# A two-helix minibinder for a putative pre-16S rRNA nuclease

Let's begin with the surface our binder covers. It runs from a loop bearing an aspartate, a proline and a pair of greasy side chains, along a short strand, to a helical patch with a tryptophan. The target is a putative pre-16S rRNA nuclease from an Acidobacteriota bacterium, possibly just one domain of it, and the binder has 64 residues.

Here is the target: MRWLSLDHGTKRLGLAVCDPSEFLFTPKGVWSMEESPILPRLVQFCHEEGIQALCVGFPEHQDGSPSLTAPAAEAFANELARVTGLPLCMIGEHLTSAMAETRMREEGVPAGQFSKWIDAYAAMILLEECVGERRREGRPLDQI

And here is the starting binder: MSLRELFRWYRRLAKRLQREEMREIRASPDGEIPPWKKRWYKEQIRRARELARRVEREYRRRNQ

Here is the predicted structure of the unmutated complex.
Amino acid sequence: MRWLSLDHGTKRLGLAVCDPSEFLFTPKGVWSMEESPILPRLVQFCHEEGIQALCVGFPEHQDGSPSLTAPAAEAFANELARVTGLPLCMIGEHLTSAMAETRMREEGVPAGQFSKWIDAYAAMILLEECVGERRREGRPLDQI
Amino acid sequence: MSLRELFRWYRRLAKRLQREEMREIRASPDGEIPPWKKRWYKEQIRRARELARRVEREYRRRNQ
Repeated sequence: MRWLSLDHGTKRLGLAVCDPSEFLFTPKGVWSMEESPILPRLVQFCHEEGIQALCVGFPEHQDGSPSLTAPAAEAFANELARVTGLPLCMIGEHLTSAMAETRMREEGVPAGQFSKWIDAYAAMILLEECVGERRREGRPLDQI
Repeated sequence: MSLRELFRWYRRLAKRLQREEMREIRASPDGEIPPWKKRWYKEQIRRARELARRVEREYRRRNQ
């Protein structure tokens, strides 16, 4: 499926997508959550990009306990799934920022650009984990 | 999605990435983008084209 992944924050939203076969994961950008209206913009993006499924990260403490911001991420994800009619996967954020920084270095992103791109790369890491987790749960590889 | 549709999808992705790069170049004040961004686009386009070739090989394998 072609997924949209979101790294949800109070001020910023990181976006990433994958190809229909789930082989190529791409950071798409970082949007301001303070720009109104965010949901209609995402609905349009899902339509224009041919998005078939949603992945949304929820913040966790490093010990796996729920963060105080997790209910906001869940409420946001549920509303987006409702208005788009798309299937939703929620995934806990674990080591996501560190992995995003590593990936940016591997892709040649200069250190001075990390703050601009990190949320989009975090969304990409979340999506890779979501797809990998679903495959381990016995989901058939993508031909059905 | 059929293998033919998927092949066309990857081909269109490579072309879309080329157009996005050109749009950034045209929008740039000095008519250039940073070298790291040129390399980034080059790698994304290469990956899309490699996936198109992978799909083509699978199509031929199934239809031999």

Every structure and outcome you will meet is a model's prediction, and none has been checked by experiment.

At the start, the binder's first helix and the tail before it set M1, L6, W9 and Y10 against the target's D19 and P20. Its second helix lays R47 and L51 over target F23 and L24, W40 over the strand, and W36 beside target W117. We make each mutant from the current lead, the best design so far, and judge it against that lead.

## The two helices and the surface beneath them

R26->A on the target: probably a wash. Binder position 26, in the first helix, makes no lasting contact with the target as either arginine or alanine. There seems to be little here to gain or lose, so we keep the starting design.

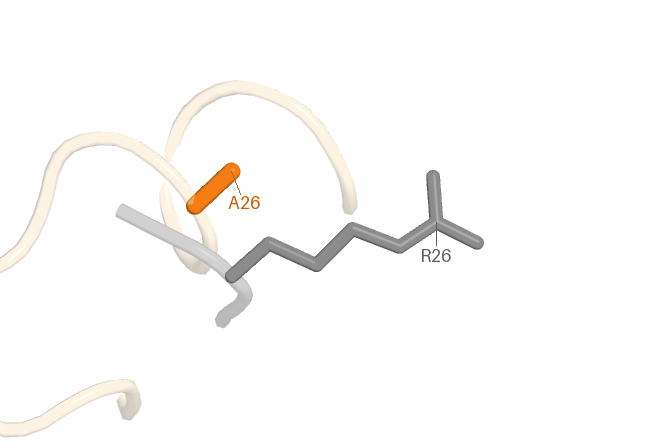
R26->A, with no target residue near enough to draw; in the close-ups, old side chains are gray, new ones orange and target residues blue. The close-ups each come from a single predicted structure, whose polar contacts are dashed; some don't hold up in repeat predictions, and the text doesn't count them.

The double change Y10->K and K37->Y seems to hurt badly. The model can no longer place the binder with confidence. Binder Y10 normally rests against target D19 and hydrogen-bonds to it, while K37 only grazes target W117. You might expect lysine to suit an aspartate, but it lacks tyrosine's flat ring and hydroxyl. That makes position 10 my suspect, though we cannot separate the two mutations.

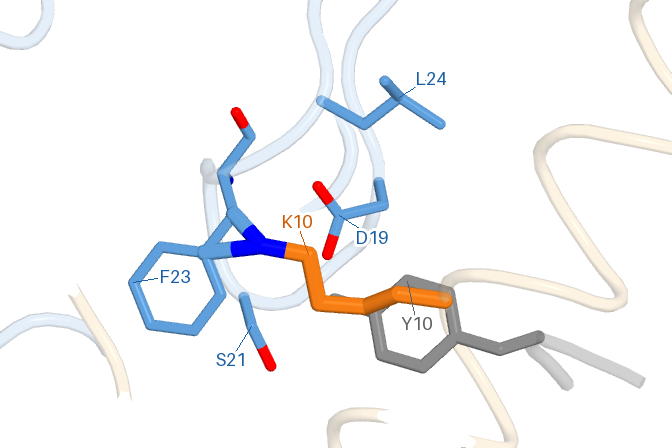
Y10->K, shown with target D19, S21, F23 and L24.

Q44->T likely favors complex formation. In the second helix, the glutamine merely brushes target L24, T26 and E107, whereas threonine settles against L24. Its short, branched side chain carries a methyl group, plausibly a better partner for leucine than a flexible amide. Binder R47 also gains a hydrogen bond to the backbone of target F23, although W36 loses touch with target Q113 and W40 loses its hydrogen bond to target Y121. This mutant becomes the current lead.

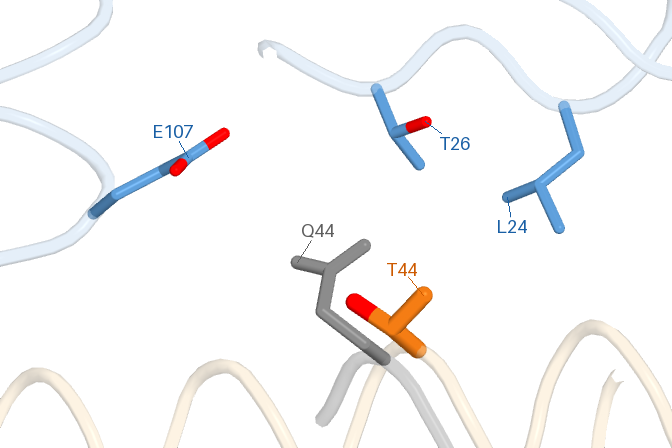
Q44->T, shown with target L24, T26 and E107.

After L6->Y and R16->F, the binder is predicted to show a large loss in affinity relative to the current lead. No reliable placement emerges. In the lead, L6 lies against target P20, and R16 forms a salt bridge with target E49 while sitting near the positive R2 and K28. Two bulky rings may simply crowd this face of the first helix, but either could be responsible.

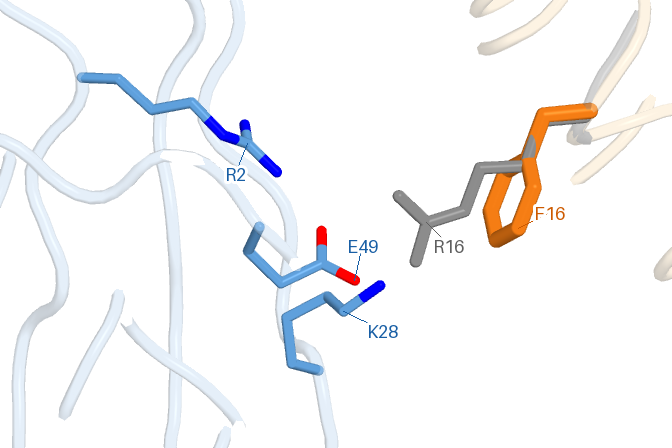
R16->F, laid onto the earlier design's pose, with target R2, K28 and E49.

Against the target, the E21->R mutant is computed to perform on par with the current lead. We have reversed a charge in the first helix, yet neither side chain holds any steady contact with the target. Presumably the charge has no partner to feel it, and the lead stands.

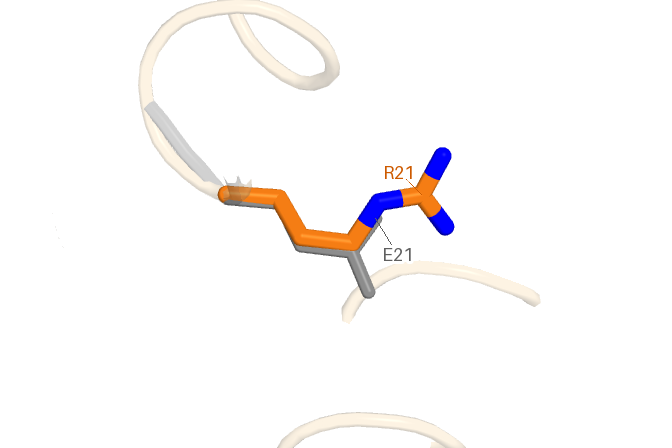
E21->R, with no target residue close enough to appear.

## Around target F23, L24 and W117

M1->Q with L51->R: a probable impairment, and a large one. Glutamine still meets target P20, as methionine does. Arginine at 51 keeps the contact with target F23 and even reaches I144, hydrogen-bonding to its backbone, but binder R47 loses its bond to the F23 backbone. Putting a charge among hydrophobic side chains may cost more than the new contacts return, though the loss of methionine could matter too.

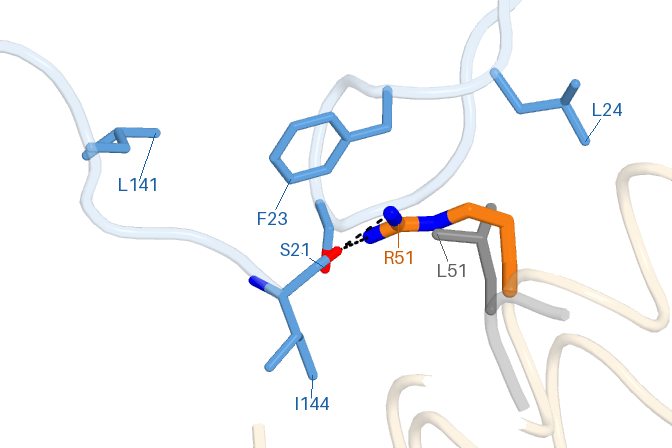
L51->R, shown with target S21, F23, L24, L141 and I144.

The pairing of A48->L and E58->L seems to hurt. Leucine at 48 presses against target L24, which alanine only skims, and leucine at 58 touches target I144 just as glutamate does. Binder V55 picks up target L141 as well. On paper that looks attractive, but the R47 hydrogen bond to the F23 backbone disappears again. Perhaps the added bulk shifts the second helix; the contacts don't settle it.

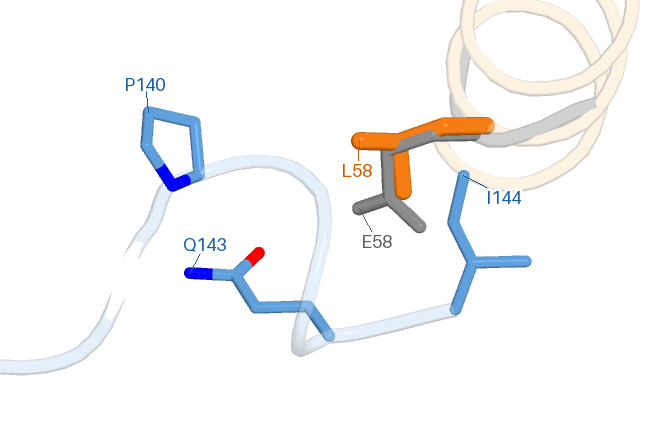
E58->L, shown with target P140, Q143 and I144.

K37->R likely favors complex formation. Both side chains, near the start of the second helix, lie against target W117. Arginine's flat, charged guanidinium group can stack on a tryptophan ring, which is a reasonable explanation for the gain. Elsewhere, binder R16 is no longer close to the like charge of target K28. We carry R37 forward alongside T44 as the new lead.

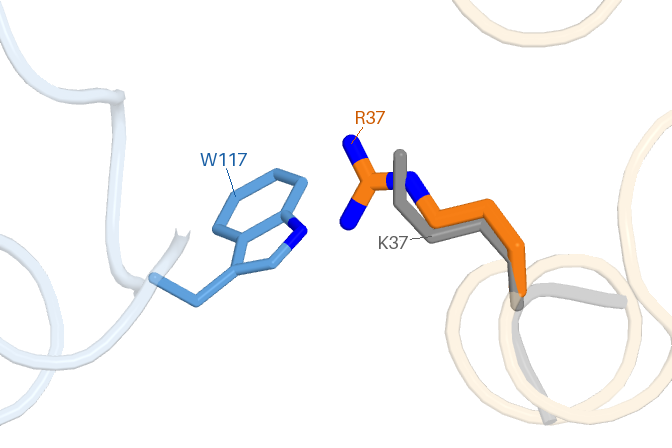
K37->R, shown with target W117.

With E20->D and L51->F, we expect a steep drop in affinity from the current lead. Binder E20 forms a salt bridge with target K28, and aspartate, one carbon shorter, hardly reaches that lysine. Phenylalanine at 51 adds target L24 to the existing F23 contact. Meanwhile binder Y10 loses a hydrogen bond to target S21, and T44 comes away from L24. The short acid, the larger ring or both may be unsettling the fit.

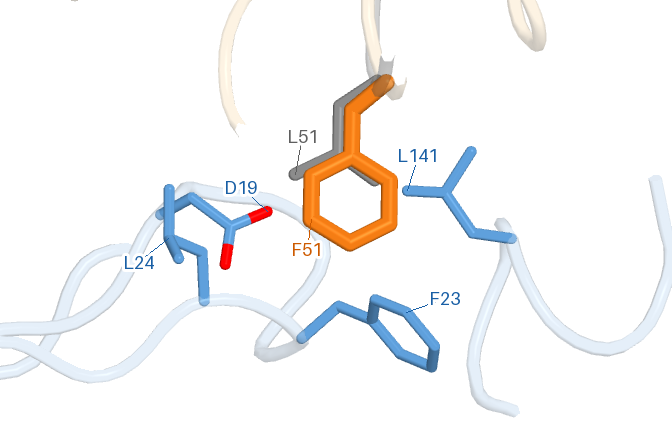
L51->F, shown with target D19, F23, L24 and L141.

The mutant carrying R47->V and V55->F comes out level with the current lead in the prediction. Valine keeps the contact with target L24, so a nonpolar surface may be much of what position 47 supplies. At 55, a faint touch on target I144 gives way to a firmer one on F23, while binder L6 loses target P20. Gains and losses may cancel, and we adopt neither mutation.

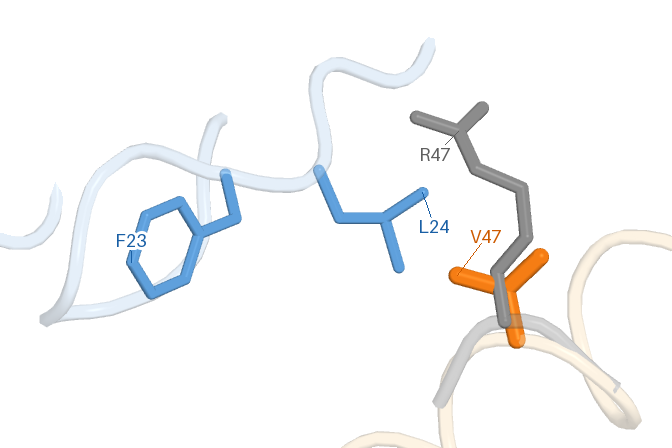
R47->V, shown with target F23 and L24.

## The first helix, from target K28 to the D19 loop

E20->K on the target: a probable impairment. Here a single mutation turns the salt bridge with target K28 into a meeting of two positive charges. Binder R16 ends up near K28 too, and a regained contact between binder W36 and target Q113 does not make up the difference. The natural inference is that this lysine wants an acidic partner.

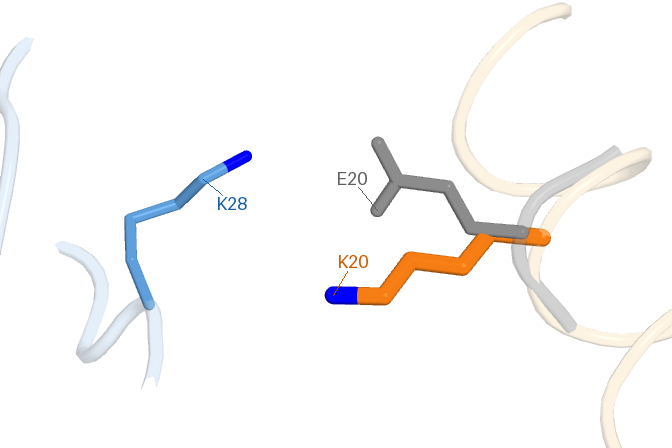
E20->K, shown with target K28.

Combining L6->I with E20->D seems to do serious harm. Isoleucine at 6 leaves target P20 for L141, and aspartate again falls short of a salt bridge with K28. As in the other aspartate mutant, binder Y10 loses target S21 and T44 loses target L24. That repetition points toward E20->D, but we never see it alone. Since even lysine at 20 costs less, the missing salt bridge may not be the whole story.

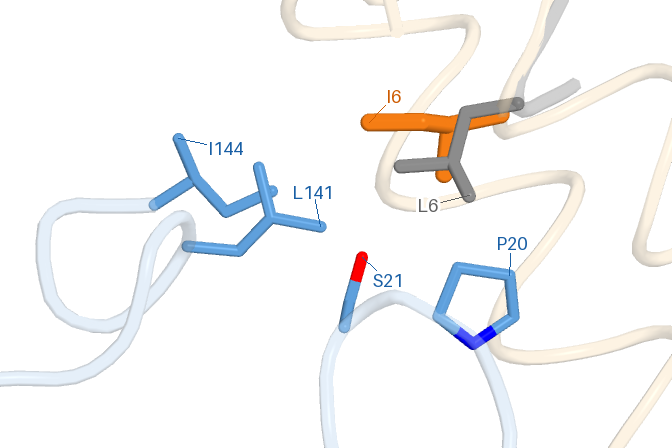
L6->I, shown with target P20, S21, L141 and I144.

L13->N likely disfavors complex formation. Both side chains only just reach target L24, and binder W36 regains target Q113, so the contacts don't explain the decline. Asparagine is polar and a poor helix former, and it may weaken the binder's own structure.

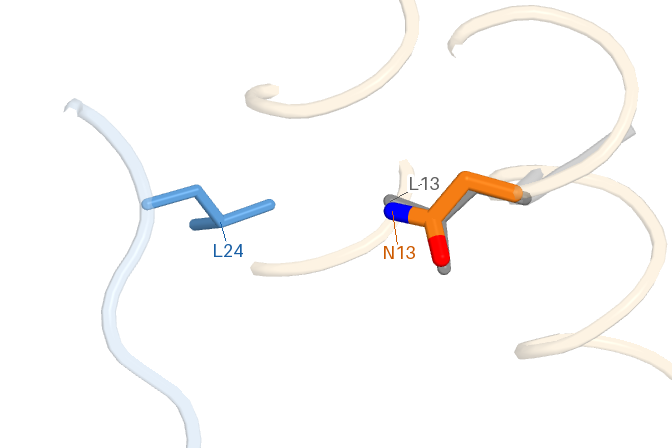
L13->N, shown with target L24.

After W9->A and L51->I, the model predicts far lower affinity than for the current lead. It finds no trustworthy position for the binder. In the lead, W9 spreads across target R2, D19 and P20, a surface that alanine's methyl group cannot cover. Swapping leucine for isoleucine at the F23 contact looks milder, but this mutant cannot apportion the damage.

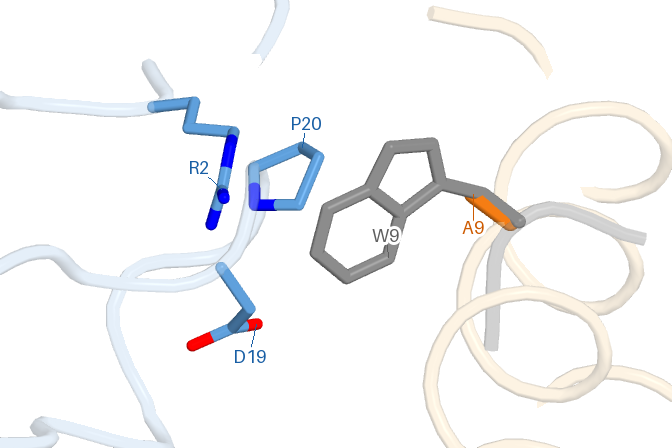
W9->A, laid onto the earlier design's pose, with target R2, D19 and P20.

Against the target, the W9->R mutant is predicted to fare far worse than the current lead. Again the binding position is uncertain, and now only one residue has changed. Arginine is large and could in principle pair with target D19, but it would also bring a positive charge toward target R2. Taken with the alanine mutant, this suggests that the site needs tryptophan's broad aromatic face.

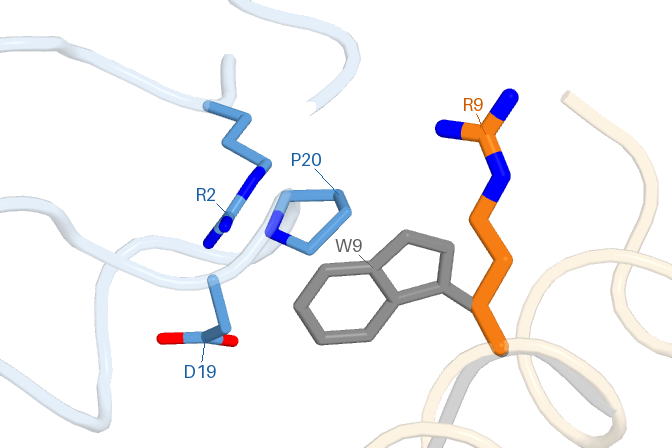
W9->R, laid onto the earlier design's pose, with target R2, D19 and P20.

R8->G together with R16->N: a probable improvement. Position 8 has no stable target contact before or after. Asparagine at 16 has none either, so it gives up the salt bridge to target E49 but also ends the close approach to target R2. Binder T44 loses its contact with target L24. Relief of repulsion, or a lower positive charge overall, could explain the gain, though neither mutation can claim it alone. It also hints that losing arginine was not itself the trouble in the mutant with R16->F. This becomes the current lead.

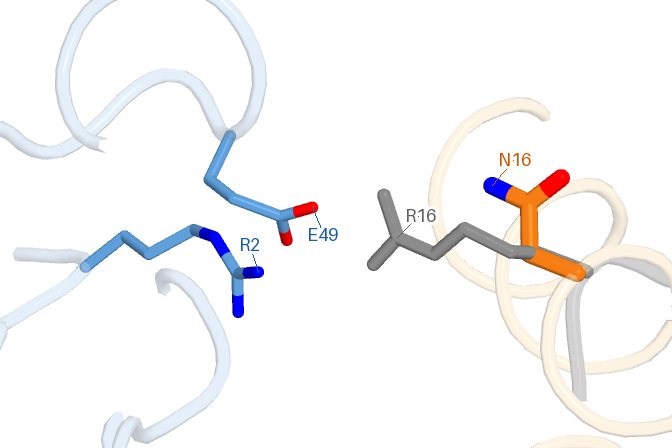
R16->N, shown with target R2 and E49.

## The whole interface

Our best design therefore carries R8->G, R16->N, K37->R and Q44->T. It is predicted to bind far better than the starting design, with a confidently modelled interface.

Here is its sequence: MSLRELFGWYRRLAKNLQREEMREIRASPDGEIPPWRKRWYKETIRRARELARRVEREYRRRNQ

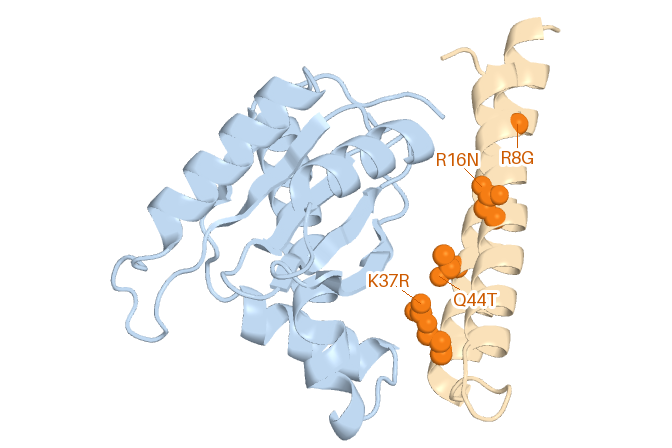
The final complex, with the target in pale blue, the binder in pale orange and side chains that differ from the start as orange spheres.

So what does this target want? On the first helix, the predictions favor tryptophan at 9 over target R2, D19 and P20, and a glutamate at 20 long enough to reach target K28. They also support keeping Y10 hydrogen-bonded to target D19 and S21, and L6 and M1 against P20, although those positions changed only in double mutants.

On the second helix, they favor arginine at 37 against target W117 and threonine at 44, even though its L24 contact does not last. Binder W36 and W40, never mutated, cover target V109, P110 and W117 and the strand at T26 and P27. Binder R47, L51 and V55 supply nonpolar surface to target F23, L24 and I144, and every mutant that replaces L51 fares much worse, always with a second mutation present.

The predictions argue against a positive charge facing target K28, and perhaps R2, against asparagine in place of L13, and against assuming that more bulk or more contacts will help. Positions 21 and 26, clear of the target, appear to leave you some freedom.